The target is flavodoxin from Gammaproteobacteria.

Target sequence: MLKIIFGTESGNAEMAAEDMATALNDSGITATAVAMDTYDVAEIANEEHIILMTSTYGEGELPMTAAPFYESLKASSPDLKGVKFSAFGLGDSTYETYNQAIKSLINLMQDLGAKQVGEPGFHDAALPYAVSDMAVCWASRQFIIAN

Starting minibinder sequence: GPSEREIRFAKRRVLNALVAKHGEMRQAIEADPNPSEEAKAALKALAKEILAYIAENFPGFPGGEDQRRLQ

Folding the sequences together gives this model.
């Protein structure tokens, strides 16, 4: 089971995570989208491989649903040796803090011992490409055709 | 001719169909105790076709590169 744990402010990351899960499931990879504010952080050390997805808000801040996840993870500081993760960010390159939220999550996961697998994916709101299209393209490359 | 919106929708539908076909072929190979070399080669060819389709039809998607290429 591949969990796509998403953080969102306006719903764009949720929509992208759900479309990504649909594409993965259609390709025979069992996947589900889970909101960061409903995910039980106590279980993260038991995950084999997760996808972290978040938008960036304000001046590089985590969105409202991602901030409690980040703070809980940082405060509990679990040992994530053995956990693998992949990352997809939603941002806007007209800001200096472009995709800072997903980068903050990457740094925290690595500080706790998790291993980033593959290259991060990024969506740029400054470009005319739909977020779900970019997320599905990224997942196709990272997971679907890798086998 | 078709509108820009119709073209974008069609491109997404084609990608979805290609990845679903890839999954179907992969599952058939995994279920076969003696899959042919032809079947394995066809799956690899489809994977290359999907990558080429993404590059051609979704030009904003960097080919796995980081932000440094967006300078």
């Amino acid at each position: 089971m591949l969990k796509i744990i998403f953080g969102t402010e306006s719903g764009n990351a949720e929509m992208a995570a759900e479309d990504m899960a649909t594409a993965l499931n259609d390709s025979g990879i069992t996947a589900t989208a889970v909101a960061m504010d409903t995910y039980d952080v106590a279980e993260i050390a038991n995950e084999e491989h997760i996808i972290l997805m978040t938008s960036t808000y304000g001046e590089g801040e985590l969105p409202m649903t991602a901030a409690p996840f980040y703070e809980s993870l940082k405060a509990s500081s679990p040992d994530l040796k053995g956990v693998k993760f992949s990352a997809f960010g939603l941002g806007d390159s007209t800001y200096e803090t472009y995709n800072q939220a997903i980068k903050s999550l990457i740094n925290l996961m690595q500080d706790l011992g998790a291993k980033q697998v593959g290259e991060p994916g990024f969506h740029d709101a400054a470009l005319p490409y739909a977020v779900s299209d970019m997320a599905v393209c990224w997942a196709s490359r990272q997971f679907i055709i890798a086998n | 001719g078709p509108s820009e919106r119709e073209i974008r929708f069609a491109k997404r539908r084609v990608l979805n169909a290609l990845v679903a076909k890839h999954g179907e072929m992969r599952q058939a190979i995994e279920a076969d105790p003696n899959p042919s070399e032809e079947a394995k080669a066809a799956l690899k060819a489809l994977a290359k076709e999907i990558l080429a389709y993404i590059a051609e039809n979704f030009p904003g998607f960097p080919g796995g590169e980081d932000q440094r290429r967006l300078q």

All structures and effects described here come from structure prediction rather than measurement, and real binding may differ.

## Mutant 1: A47M/I54L

A47M/I54L, in the binder's second helix, is predicted to bind far worse than the starting design, our first template. In the template, Ala47 rests against target Ile145 and Ile54 against target Cys137. The mutant cannot be placed reliably on the target. Both replacements are hydrophobic, so size or shape may be the difficulty.

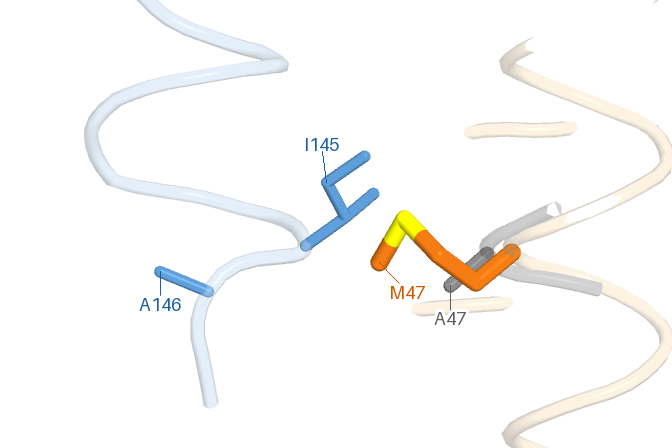
A47M, overlaid on the template's pose, with the old side chain gray, the new one orange, and target Ile145 and Ala146 blue. Dashes in these pictures mark polar contacts in a single prediction; a bond that most other predictions lack is treated as absent in the text.

## Mutant 2: P59N/F61L

The calculation strongly disfavors the loop mutations P59N/F61L. Binder Pro59 ordinarily touches target Tyr129, while Phe61 lies against target Met134, Cys137, Trp138 and Arg141. No dependable complex emerges. Leucine may cover that patch less well than an aromatic ring, or losing proline may loosen the loop.

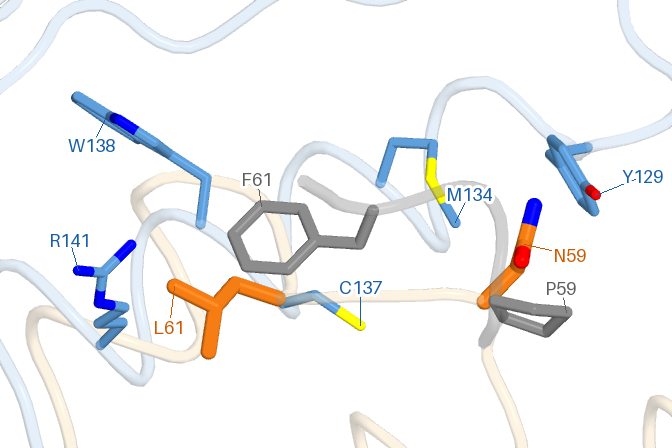
P59N/F61L, overlaid on the template's pose, with target Tyr129, Met134, Cys137, Trp138 and Arg141.

## Mutant 3: R12Y

R12Y, in the first helix, is predicted to be very damaging to this template. Binder Arg12 forms salt bridges with target Asp19 and Asp133 and touches Ser132. Neutral tyrosine cannot replace those charge pairs, which may explain why the binder's placement becomes uncertain.

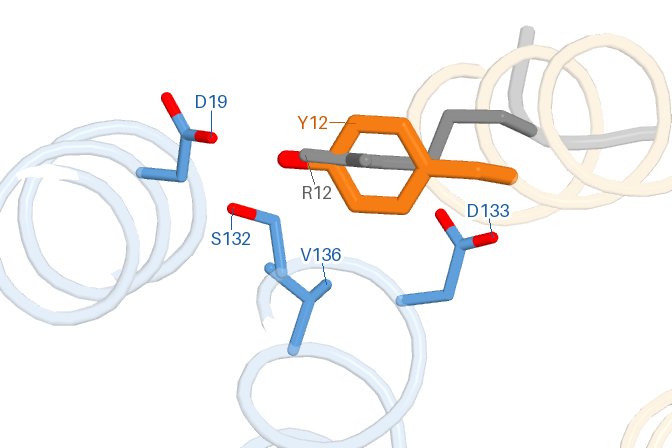
R12Y with target Asp19, Ser132, Asp133 and Val136.

## Mutant 4: A47T/G63Q

A47T/G63Q is a better predicted binder and becomes the template. Thr47 keeps alanine's contact with target Ile145. In the binder's loop, Gly63 grazes target Glu119, whereas Gln63 grazes target Arg141, and the backbone of neighboring Pro62 gains a hydrogen bond to that arginine. This bond may help anchor the loop, but neither mutation can be credited alone.

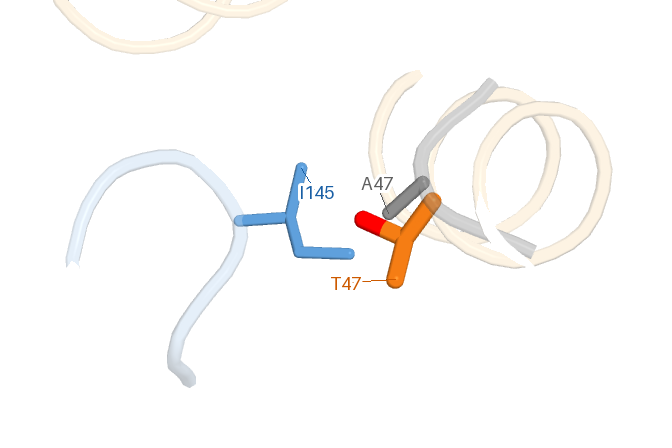
A47T beside target Ile145.

## Mutant 5: R12Y

On the new template, R12Y is again strongly disfavored by the calculation. Here binder Arg12 pairs with target Asp19 and Asp133, hydrogen bonds to the Ser132 backbone and leans on Val136. The mutant has no convincing docked arrangement, perhaps because this template also relies on those salt bridges.

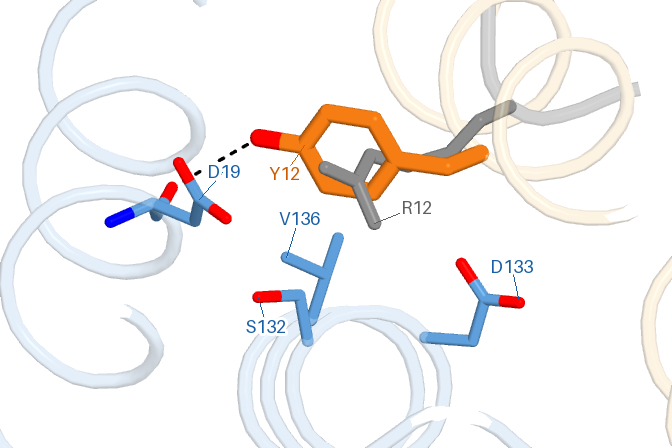
R12Y among target Asp19, Ser132, Asp133 and Val136.

## Mutant 6: F58V/G60Y

Changing the loop with F58V/G60Y gives a much poorer predicted binder. The template's Phe58 lies against target Asp133 and Cys137, and its Gly60 only brushes target Tyr129 and Met134. The mutant's contacts are uncertain. Valine may be too short to replace the ring, or the loop may need glycine's flexibility.

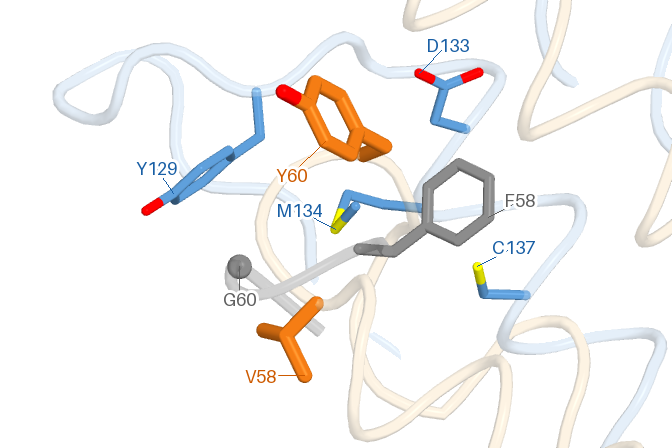
F58V/G60Y, overlaid on the template's pose, with target Tyr129, Asp133, Met134 and Cys137.

## Mutant 7: N16S

N16S, in the first helix, is predicted to be advantageous and is carried forward. Binder Asn16 scarcely reaches target Ala23 and Val136. Ser16 hydrogen bonds to the backbone of target Ala23, sits against Asp26, and uses its own backbone to bond with target Ser27.

The binder shifts, bringing its Leu15 against target Ser140 and its Val19 against target Ser27 and Ser140. Binder His22 and Thr47 leave target Ile145, and Arg12 loses its bond to the target's Ser132 backbone. The smaller side chain plausibly lets the first helix settle closer.

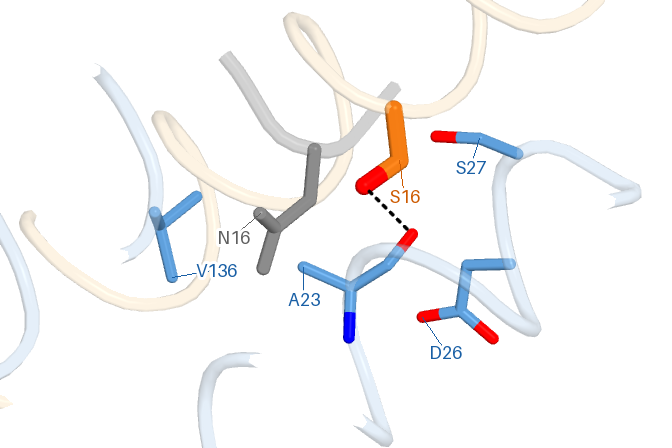
N16S with target Ala23, Asp26, Ser27 and Val136.

## Mutant 8: T47N/F61H

T47N/F61H is predicted to bind much worse. Binder Thr47 only skims target Ile144, whereas Asn47 meets Ile145. His61 keeps phenylalanine's contacts with target Met134, Cys137 and Trp138, and hydrogen bonds to Arg141 and the Met134 backbone. The binder moves, losing Leu15 packing and the bond from Ser16 to target Ala23. New hydrogen bonds may be poor compensation for a less hydrophobic ring, though the two mutations are not separated.

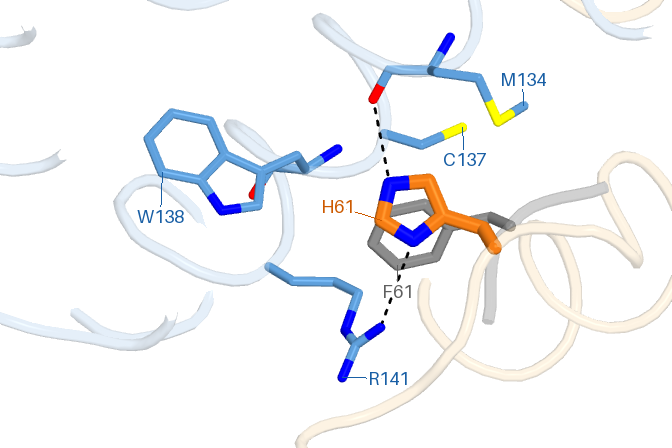
F61H with target Met134, Cys137, Trp138 and Arg141.

## Mutant 9: R8H/I50L

The calculation heavily disfavors R8H/I50L. In the template, Arg8 of the first helix forms a salt bridge with target Asp133, and Ile50 of the second touches target Ile144. The mutant finds no reliable position. Histidine, shorter and mostly neutral, probably cannot keep the bridge, and leucine's different branching may also matter.

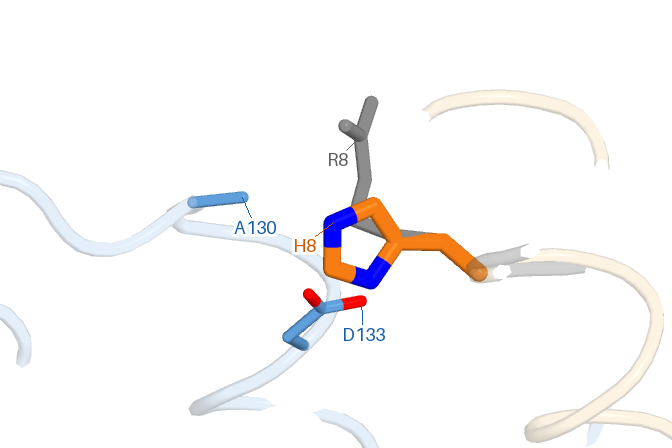
R8H, overlaid on the template's pose, with target Ala130 and Asp133.

## Mutant 10: S16A/L51D

S16A/L51D is a far poorer predicted binder. Ala16 loses serine's hydrogen bonds and hardly reaches target Asp26. In the second helix, Leu51 packs against target Arg141 and Ile144, while Asp51 instead makes a salt bridge and a backbone hydrogen bond with Arg141 as the binder shifts. The new charge pair may not repay the loss of nonpolar packing and serine's bonds.

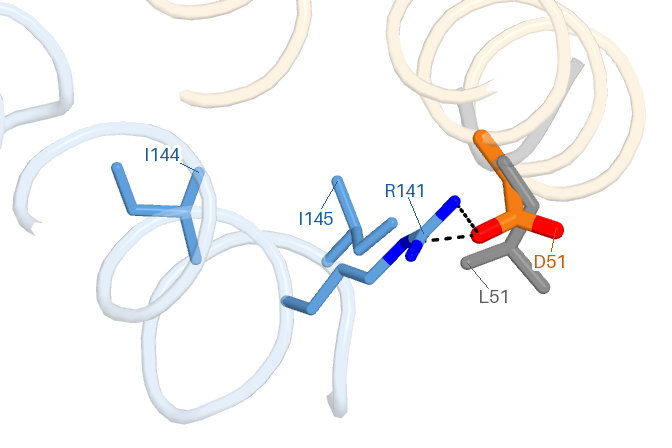
L51D with target Arg141, Ile144 and Ile145.

## Mutant 11: S16Y/L51W

S16Y/L51W is predicted to be severely damaging. Binder Ser16 fits beside target Ala23, Asp26 and Ser27, and binder Leu51 beside target Arg141 and Ile144. Large rings could crowd either site, although the mutant yields no trustworthy complex in which to check.

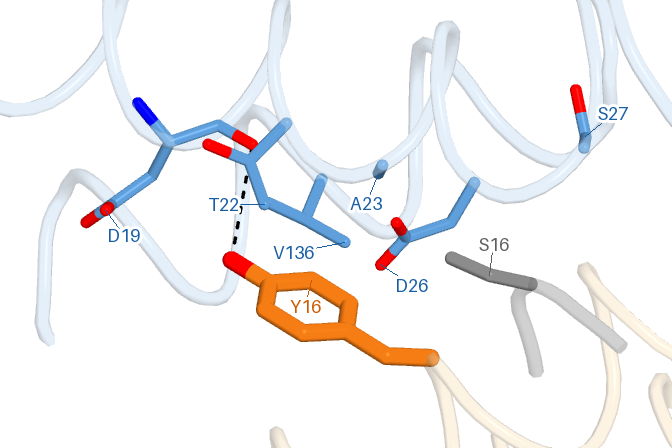
S16Y with target Asp19, Thr22, Ala23, Asp26, Ser27 and Val136.

## Mutant 12: T47A

The reversion T47A is predicted to be tolerated, with essentially no change, so the template keeps threonine. Ala47 contacts target Ile145, replacing threonine's faint touch on Ile144. The binder shifts: its His22 regains target Ile145, its Arg26 bonds to the target's Ser27 backbone, and its Arg12 packs against target Asp133. Leu15 packing and the bond from Ser16 to target Ala23 disappear, so those same losses seem insufficient to explain mutant 8.

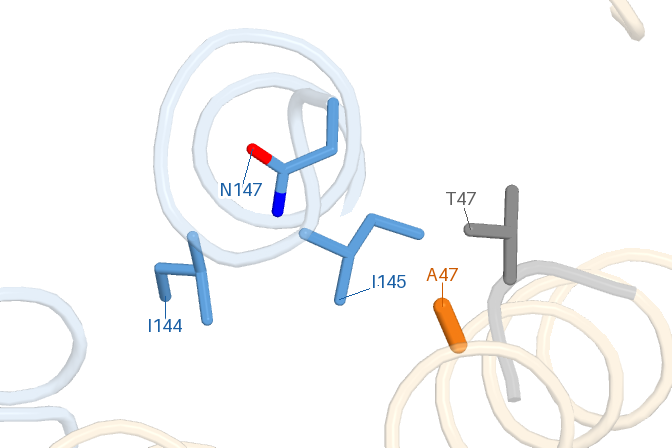
T47A with target Ile144, Ile145 and Asn147.

## Mutant 13: R8K

R8K is predicted to bind far worse. Binder Arg8 pairs with target Asp133, but Lys8 holds no lasting contact, and the binder repositions, pulling its Arg12 off target Ser132 and Val136. Positive charge alone appears insufficient. Arginine's longer reach and broad hydrogen bonding group probably matter here.

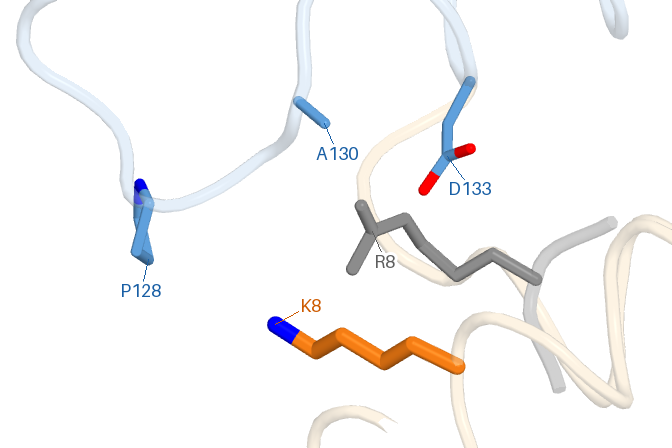
R8K with target Pro128, Ala130 and Asp133.

## Mutant 14: L15E/S16P

L15E/S16P is sharply disfavored by the calculation. Binder Leu15 covers target Cys137 and Ser140, next to the bonds from Ser16 to target Ala23 and Ser27. The mutant's placement is unresolved. Glutamate brings charge to a packing site, and proline removes a hydroxyl and tends to disrupt helices, so either could be responsible.

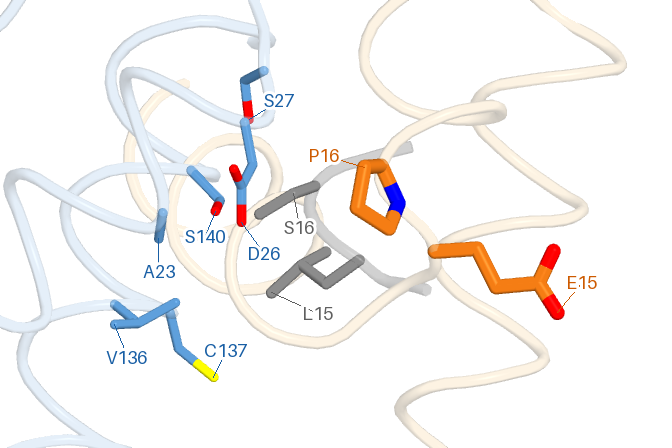
L15E/S16P, overlaid on the template's pose, with target Ala23, Asp26, Ser27, Val136, Cys137 and Ser140.

## Mutant 15: R12Y/A20K

R12Y/A20K, in the first helix, is favored by the calculation and becomes the template. Tyr12 gives up arginine's salt bridges but lies against target Ser132, Asp133 and Val136, hydrogen bonding to both the side chain and backbone of Asp133. Lys20 touches target Ser27, as alanine does, and binder Phe9 gains contact with target Asp19.

Compare mutants 3 and 5, where R12Y alone is predicted to be very damaging. The shift accompanying N16S may make room for the ring, or Lys20 may contribute. These mutants cannot distinguish the two explanations.

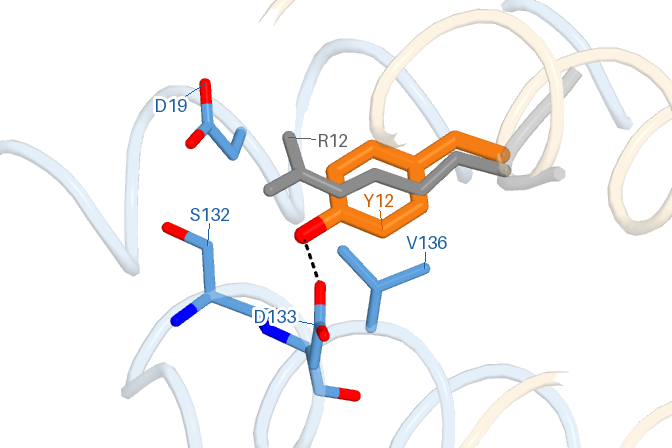
R12Y beside target Asp19, Ser132, Asp133 and Val136.

## Mutant 16: F58L/Q71E

F58L/Q71E makes a much poorer predicted binder. The template's Phe58 contacts target Asp133 and Cys137, while its terminal Gln71 has no consistent partner on the target. No reliable complex results. Loss of the ring is the likelier cause, but an effect of the added negative charge cannot be excluded.

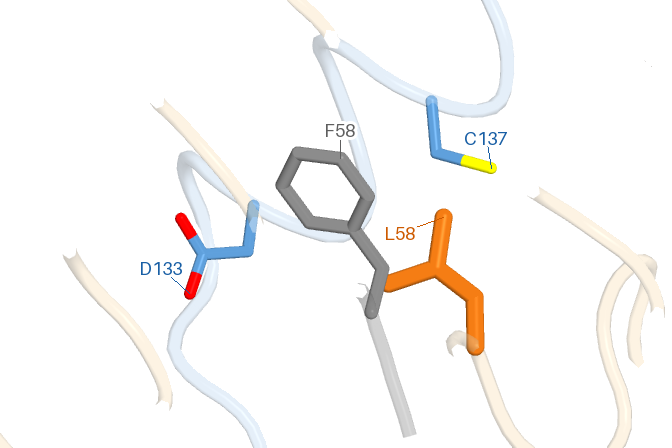
F58L with target Asp133 and Cys137.

## What the predictions favor

The best design is mutant 15, which carries R12Y/N16S/A20K/A47T/G63Q and is predicted to bind far better than the start.

Final sequence: GPSEREIRFAKYRVLSALVKKHGEMRQAIEADPNPSEEAKAALKALTKEILAYIAENFPGFPQGEDQRRLQ

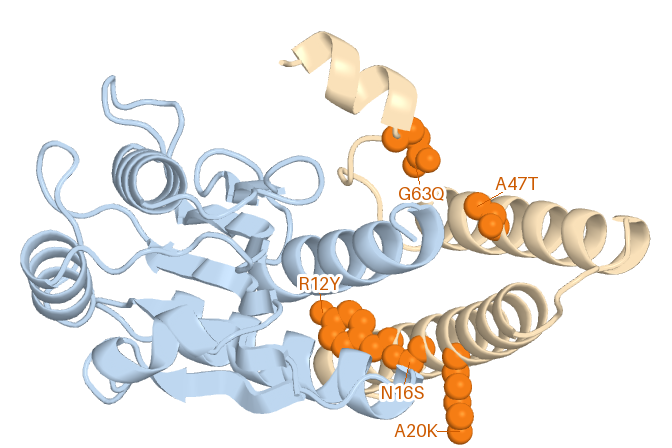
The final complex, with the target pale blue, the binder pale orange and side chains that differ from the start as orange spheres.

On the binder's first helix, the predictions favor arginine at position 8 for target Asp133, and a small hydrogen bonding serine at 16 for target Ala23 and Ser27. Position 12 depends on context: arginine suits the earlier templates, and tyrosine is favored only in the design that also has Ser16 and Lys20.

Nonpolar side chains carry much of the remaining interface. Binder Leu15, Val19, Ile50, Leu51 and Ile54 cover the target helix from Cys137 to Ile144, while the loop's Phe58 and Phe61 flank target Cys137. Binder position 47 accepts alanine or threonine.

The predictions argue directly against lysine at binder position 8. On the less certain evidence of paired mutations, they also discourage replacing either loop phenylalanine, putting acidic residues at 15 or 51, placing bulky rings at 16 or 51, and introducing proline at 16.